Researcher: The target is an EthD domain-containing protein from Exophiala mesophila: MTANPGTIALHVLYPRDETSTFNLEYYLSTHMALAEKAWKEHGLLTYNVIEAPDPKSPYSIATFLTWEARGESGMDGVMAGFASELGKALAEDVPNFSNRTPAVVVGPVKASNSV

The starting binder is a nanobody: DVQLVESGGGLVQAGGSLRVSCAASGRTSGIASMGWFRQAPGKEREFVAAIKWRDGSTYYADSVKGRFTISRDSAKNTVYLQMNSLKPEDTAVYYCAAARWQFTDGLDYEEIYNYWGQGTQVTVSS

Predicted structure:
């Protein structure tokens, strides 16, 4: 197994319930374009957006991002991205496509492998 | 925009107690967590406590654990920090902060907080 040292995973999960709403077209065309602009200089490498096919899934949309690890902890890049002016604009943009607060999981990648 | 206004700071003797409050106004729907940071003269700002808005989970810096309690009144969009057994080293400007991202961990990172108050001075005399 080959670890992928030097990368950080960021998972953004949008909750689903009977009254939740999500505008996927806006998210893909506008929000994610802003995310690329905001975070590329801070080490964003890749992202994938999925839509859960089961309407009973507790999450409707999930975005999985990877980042360069920076600084001693590895976390400096992703945290600078959240603190940046454009990163703050991303947080303000959430109500324009979702009526739910996304959950965020972030941390160093401890293992990855291709099989 | 969200505006955060702290109140309740003041002078208190060591061993005493004080409660500070932070009221949020503006576009407060979608705030995921709120917390308190503090900055003593000549020091960097440090994390004190945080509370997740939806489930009420609380997080504390080791230096205040057991002495400080963070709580919320979601009807008033207000967070409180009850500070007991105060020490001179607790002297600082206390800042309220709010985040729109609901991090499962790392609530002590200043970078996740999108809104900040102006601060309220807490002074603990020996």
């Amino acid at each position: 197994m080959t670890a992928n040292p030097g990368t950080i995973a960021l998972h953004v999960l949008y909750p689903r319930d009977e009254t939740s709403t999500f505008n996927l077209e806006y998210y893909l065309s506008t929000h994610m374009a802003l995310a690329e602009k905001a975070w590329k200089e801070h080490g964003l490498l890749t992202y994938n957006v999925i839509e859960a096919p089961d309407p009973k899934s507790p999450y409707s949309i999930a975005t999985f991002l990877t980042w360069e690890a920076r600084g001693e902890s590895g976390m400096d890049g992703v945290m600078a991205g959240f603190a940046s002016e454009l990163g703050k604009a991303l947080a303000e943009d959430v109500p324009n496509f979702s009526n739910r607060t996304p959950a965020v999981v972030v941390g160093p990648v401890k293992a990855s492998n291709s099989v | 925009d969200v505006q955060l206004v702290e109140s309740g700071g003041g002078l208190v003797q060591a061993g005493g107690s004080l409660r500070v409050s932070c009221a949020a106004s503006g576009r407060t729907s979608g705030i995921a967590s709120m917390g308190w940071f503090r900055q003593a003269p000549g020091k960097e700002r440090e994390f004190v406590a945080a509370i997740k808005w939806r489930d009420g989970s609380t997080y504390y810096a080791d230096s205040v654990k057991g002495r400080f309690t963070i709580s919320r009144d979601s009807a008033k969009n207000t967070v409180y920090l009850q500070m007991n057994s105060l020490k001179p080293e607790d002297t600082a400007v206390y800042y309220c902060a709010a985040a729109r991202w609901q991090f499962t961990d790392g609530l002590d990172y200043e970078e996740i907080y999108n809104y900040w108050g102006q601060g309220t001075q807490v002074t603990v005399s020996s």

With each chain numbered sequentially, how does it sit?

Modeller: Every structure and outcome here is a computed prediction, not an experimental measurement. CDR3 makes most of the contact. Binder Q102 and T104 form backbone hydrogen bonds along a target strand, at P102 and V104. Binder W101 and F103 pack between that strand and helical target F82, while binder Y109, E111 and I112 cover target M79. Binder R27, R100 and Y115 make polar contacts with target E92.

Researcher: The first step makes R54L in CDR2 and Y109D in CDR3. What happens?

Modeller: The pair is expected to hurt badly. Binder R54 has no steady contact, whereas Y109 packs on target M79, a greasy partner for aspartate. The variant has no reliable pose, so that explanation is only an inference.

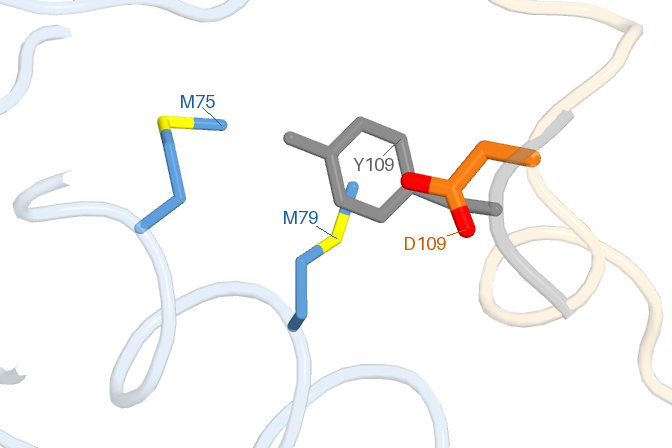
Y109D near target M75 and M79, with the old side chain gray, the new one orange and target residues blue. Here and below, any dashes link polar atoms that lie close in one sampled model; the discussion ignores those that don't recur across predictions.

Researcher: What about R27I in CDR1 with Y113E in CDR3?

Modeller: The calculation strongly disfavors them. Isoleucine cannot keep binder R27's salt bridge to target E92, and Y113 only grazes target K88 beforehand. With no dependable placement for the variant, the cause stays uncertain.

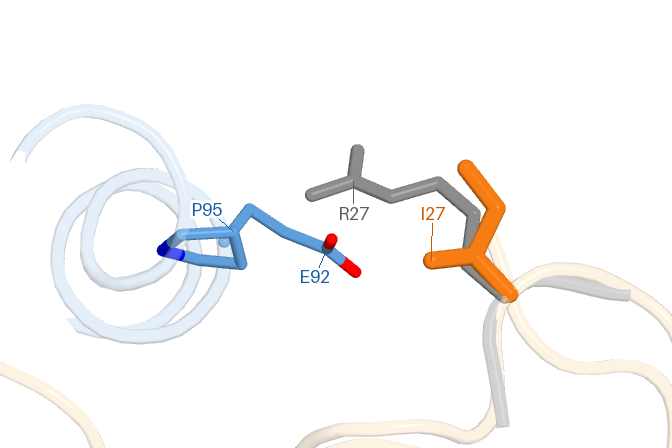
R27I, laid onto the earlier design's pose, near target E92 and P95.

Researcher: And F103Q with Y109R, both in CDR3?

Modeller: A large loss is expected, again without a trustworthy pose. Binder F103 lies on target F82, V104 and V106, and Y109 on M79. Replacing both rings with polar side chains plausibly undermines that hydrophobic packing.

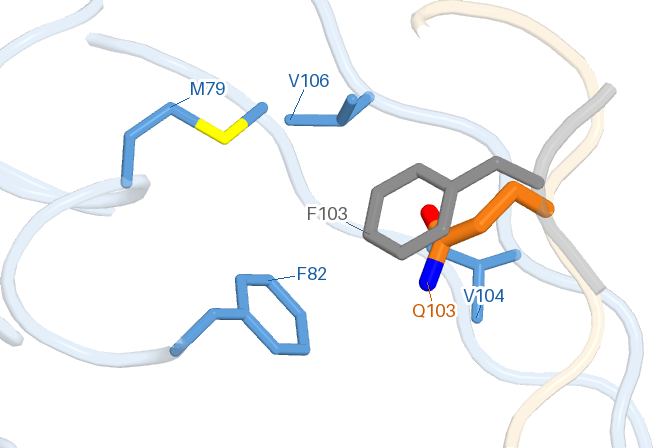
F103Q, laid onto the earlier design's pose, near target M79, F82, V104 and V106.

Researcher: How do W101Y and Q102D fare, beside the target strand?

Modeller: They are expected to help, and this design becomes the incumbent. Binder Y101 keeps tryptophan's contacts with target F82, A91, P102 and V104, dropping L90. Binder D102 preserves the backbone bonds. Three polar links to target E92 disappear, so the contacts do not explain the gain.

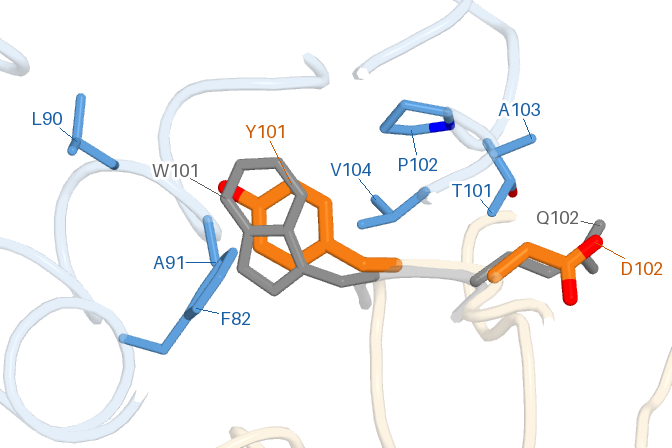
W101Y and Q102D among target F82, L90, A91 and T101 to V104.

Researcher: Next, along that strand, D102I and T104D?

Modeller: These are heavily disfavored. Binder I102 keeps its backbone bonds and adds packing on target T101, P102 and A103. But D104 loses threonine's backbone bond to target V104 and its packing on V105, and binder Y109 leaves target M79. Either replacement, or their combination, could be responsible.

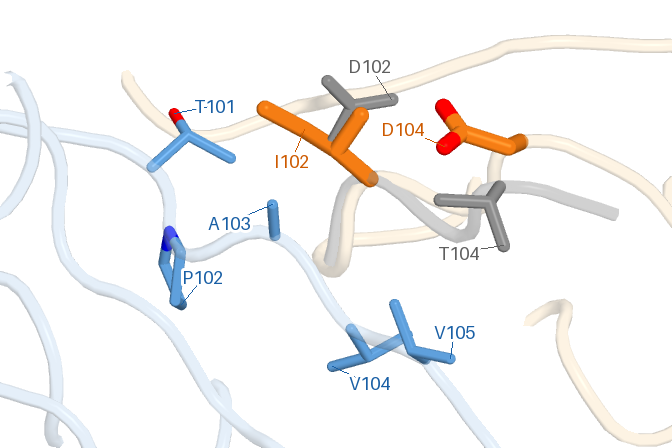
D102I and T104D along target T101 to V105.

Researcher: What does Y101V with T104Y do?

Modeller: The calculation disfavors it. Binder V101 still meets target P102 and V104 but no longer reaches F82 or A91. That lost coverage may outweigh binder Y104's new hydrogen bond to target Y59 and packing on A103.

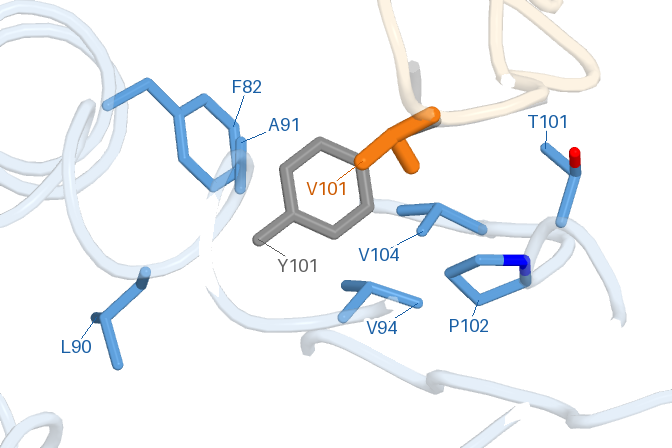
Y101V near target F82, A91, P102 and V104.

Researcher: And Y101L with A32S in CDR1?

Modeller: Little change is expected, so the incumbent stays. Binder L101 loses target F82 but retains A91, P102 and V104, suggesting that a sizeable aliphatic group can serve here. Binder residue 32 just brushes target T101 either way.

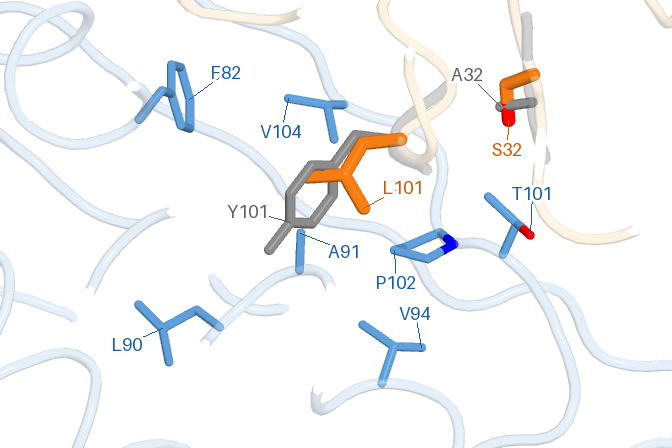
Y101L and A32S, with target F82, A91, T101, P102 and V104.

Researcher: How about R100H and T104I in CDR3?

Modeller: The calculation is about indifferent, and neither is kept. Binder R100 has only glancing contacts in this incumbent, while H100 packs on target A91. Binder I104, branched like threonine, keeps the backbone bond to target V104 and the packing on V105.

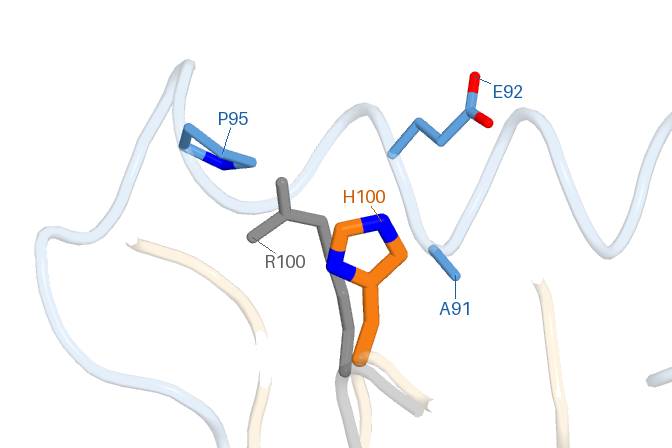
R100H near target A91, E92 and P95.

Researcher: At the end of CDR3, what about N114H and Y115V?

Modeller: They are strongly favored, giving a new incumbent. Binder N114 only skims target K88 and A91; histidine packs on both and on E92, to which it also hydrogen bonds. Binder residue 115 remains marginal. Elsewhere, binder D1, R27 and A32 gain contacts with target E92, N96 and T101, respectively. Histidine's fit is a plausible cause, though the replacements are not separated.

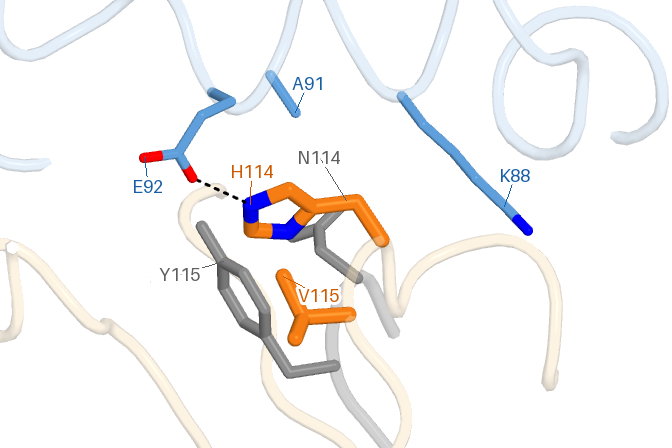
N114H and Y115V near target K88, A91 and E92.

Researcher: What comes of S29F in CDR1?

Modeller: It is expected to make no real difference and is not carried forward. Binder S29 has no steady partner, and phenylalanine packs on target N99. That polar neighbor may offer a ring little reward.

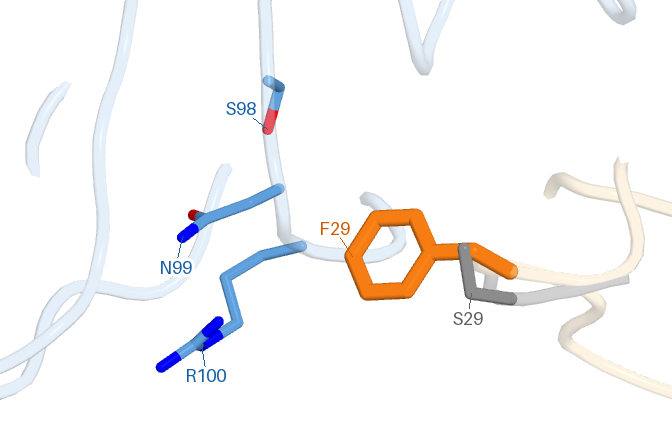
S29F beside target S98, N99 and R100.

Researcher: And R100Y in the binder?

Modeller: That is expected to hurt severely. In this incumbent, R100 packs on target E92 and P95 and forms a salt bridge with E92. Tyrosine packs on A91 and E92 but has no positive charge. Hydrogen bonds from binder D1, R27 and H114 also vanish, suggesting that arginine now supports a wider network.

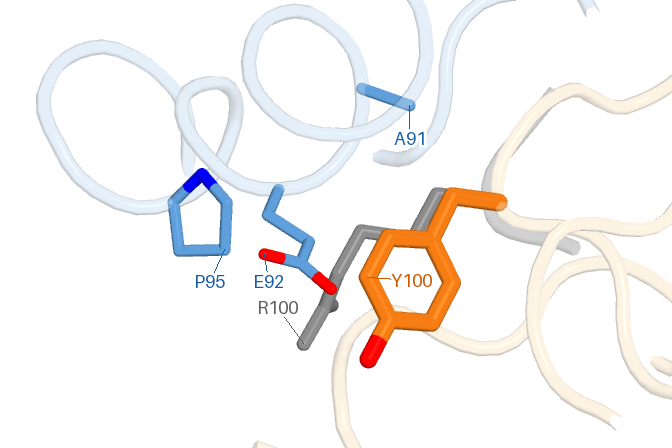
R100Y near target A91, E92 and P95.

Researcher: Back at the strand, D102N with F103Y?

Modeller: The calculation disfavors them sharply. Binder N102 keeps the backbone bonds, while Y103 holds target V104 and V106 but loses F82. The added hydroxyl may suit this hydrophobic patch poorly, although the lost charge at binder 102 could also matter.

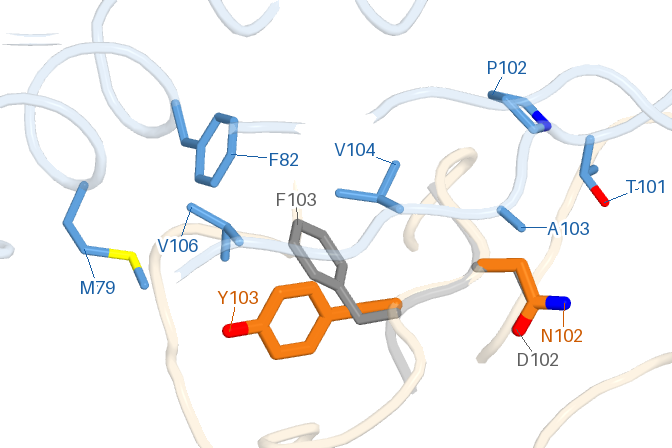
D102N and F103Y near target M79, F82, T101 to V104, and V106.

Researcher: What does T104D do alone?

Modeller: The predicted outcome is essentially unchanged, and threonine stays. Binder D104 gives up the backbone bond to target V104, keeping only a faint contact. That bond seems dispensable here, which cautions against blaming T104D alone for its earlier result with D102I.

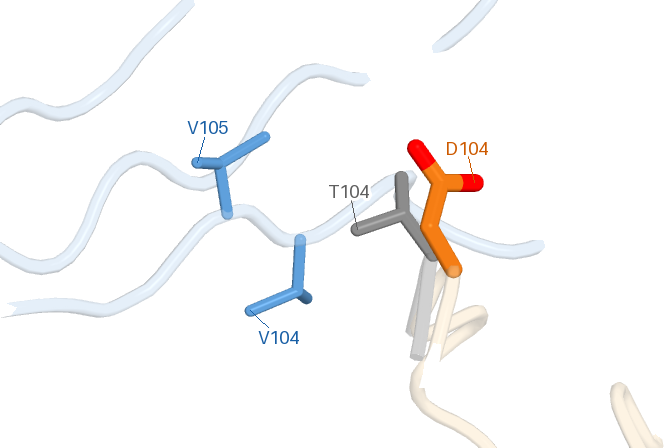
T104D beside target V104 and V105.

Researcher: How does G106Y in CDR3 fare?

Modeller: It is favored by the calculation and joins the incumbent. Binder G106 has no steady contact, whereas tyrosine packs on target M75, M79 and V106, and binder I112 regains contact with M79. The ring probably helps by covering more hydrophobic surface.

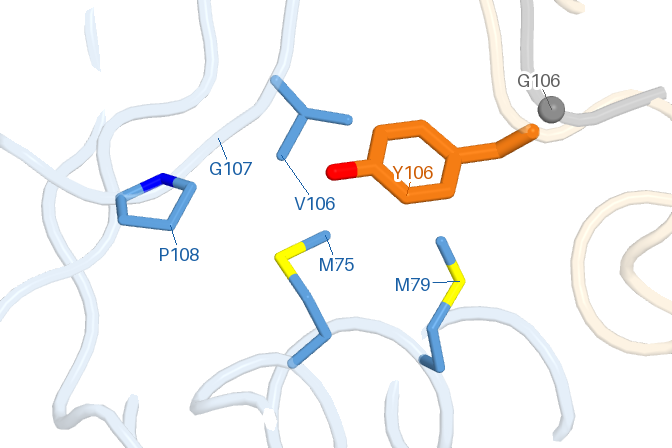
G106Y near target M75, M79 and V106 to P108.

Researcher: What about I31N in CDR1 with R100K?

Modeller: Together they are expected to hurt. Binder residue 31 loses its slight touch on target T101. Binder K100 packs on target A91 instead of bridging to E92, and binder D1 and R27 lose their bonds to E92 too. Positive charge alone may not replace arginine's broad bonding group, though I31N could contribute.

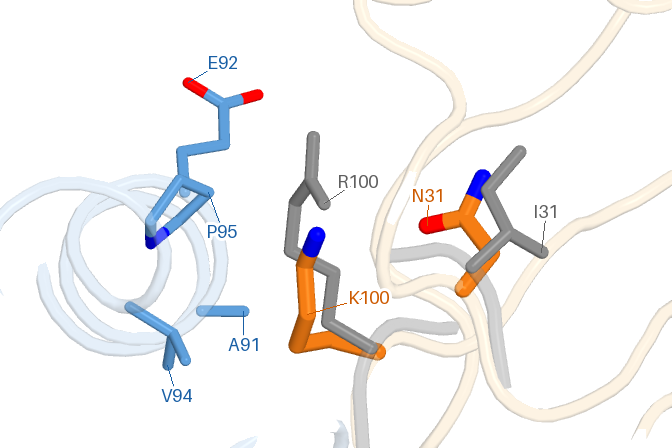
R100K and I31N, with target A91, E92, V94 and P95.

Researcher: And Y109V with E111T in CDR3?

Modeller: The calculation weighs heavily against them. Binder T111 keeps glutamate's packing on target M79 and A83, but V109 scarcely reaches M79, and binder I112 loses it. Thinner coverage of that methionine is a likely, unproven cause.

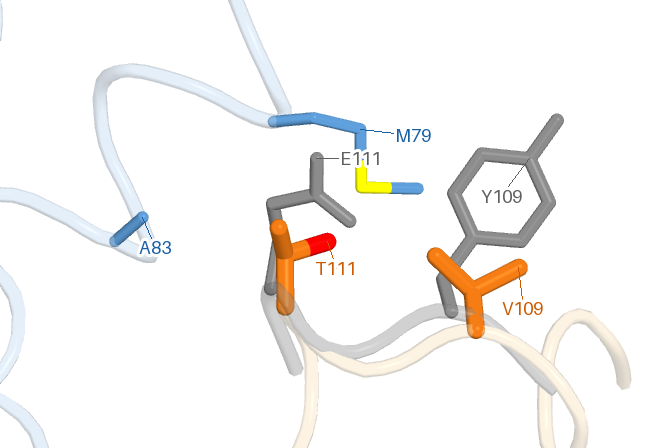
E111T and Y109V near target M79 and A83.

Researcher: Which design is best overall?

Modeller: The one carrying W101Y, Q102D, G106Y, N114H and Y115V, strongly favored over the start and with a confidently predicted interface: DVQLVESGGGLVQAGGSLRVSCAASGRTSGIASMGWFRQAPGKEREFVAAIKWRDGSTYYADSVKGRFTISRDSAKNTVYLQMNSLKPEDTAVYYCAAARYDFTDYLDYEEIYHVWGQGTQVTVSS

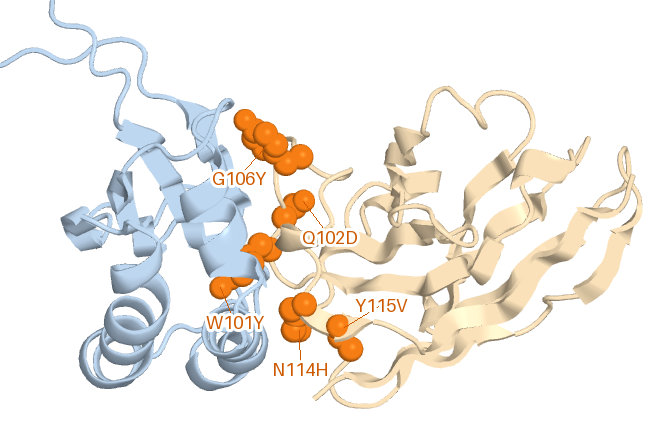
The final complex, with the target pale blue, the binder pale orange and side chains differing from the start as orange spheres.

Researcher: What does this target want from a binder?

Modeller: The predictions favor a CDR3 that pairs its backbone with target P102 and V104 and covers the hydrophobic surface alongside. That means tyrosine or perhaps leucine at binder 101, phenylalanine at 103 against target F82, and tyrosines at 106 and 109 over target M79. Binder 102 does best as aspartate in the combinations tried, while 104 is more tolerant. Around target E92, they favor binder arginines at 27 and 100 and histidine at 114, alongside V115. They argue against combinations that shrink the ring at binder 109 or make 103 or 109 more polar, and against replacing R100 once its salt bridge sits within that network.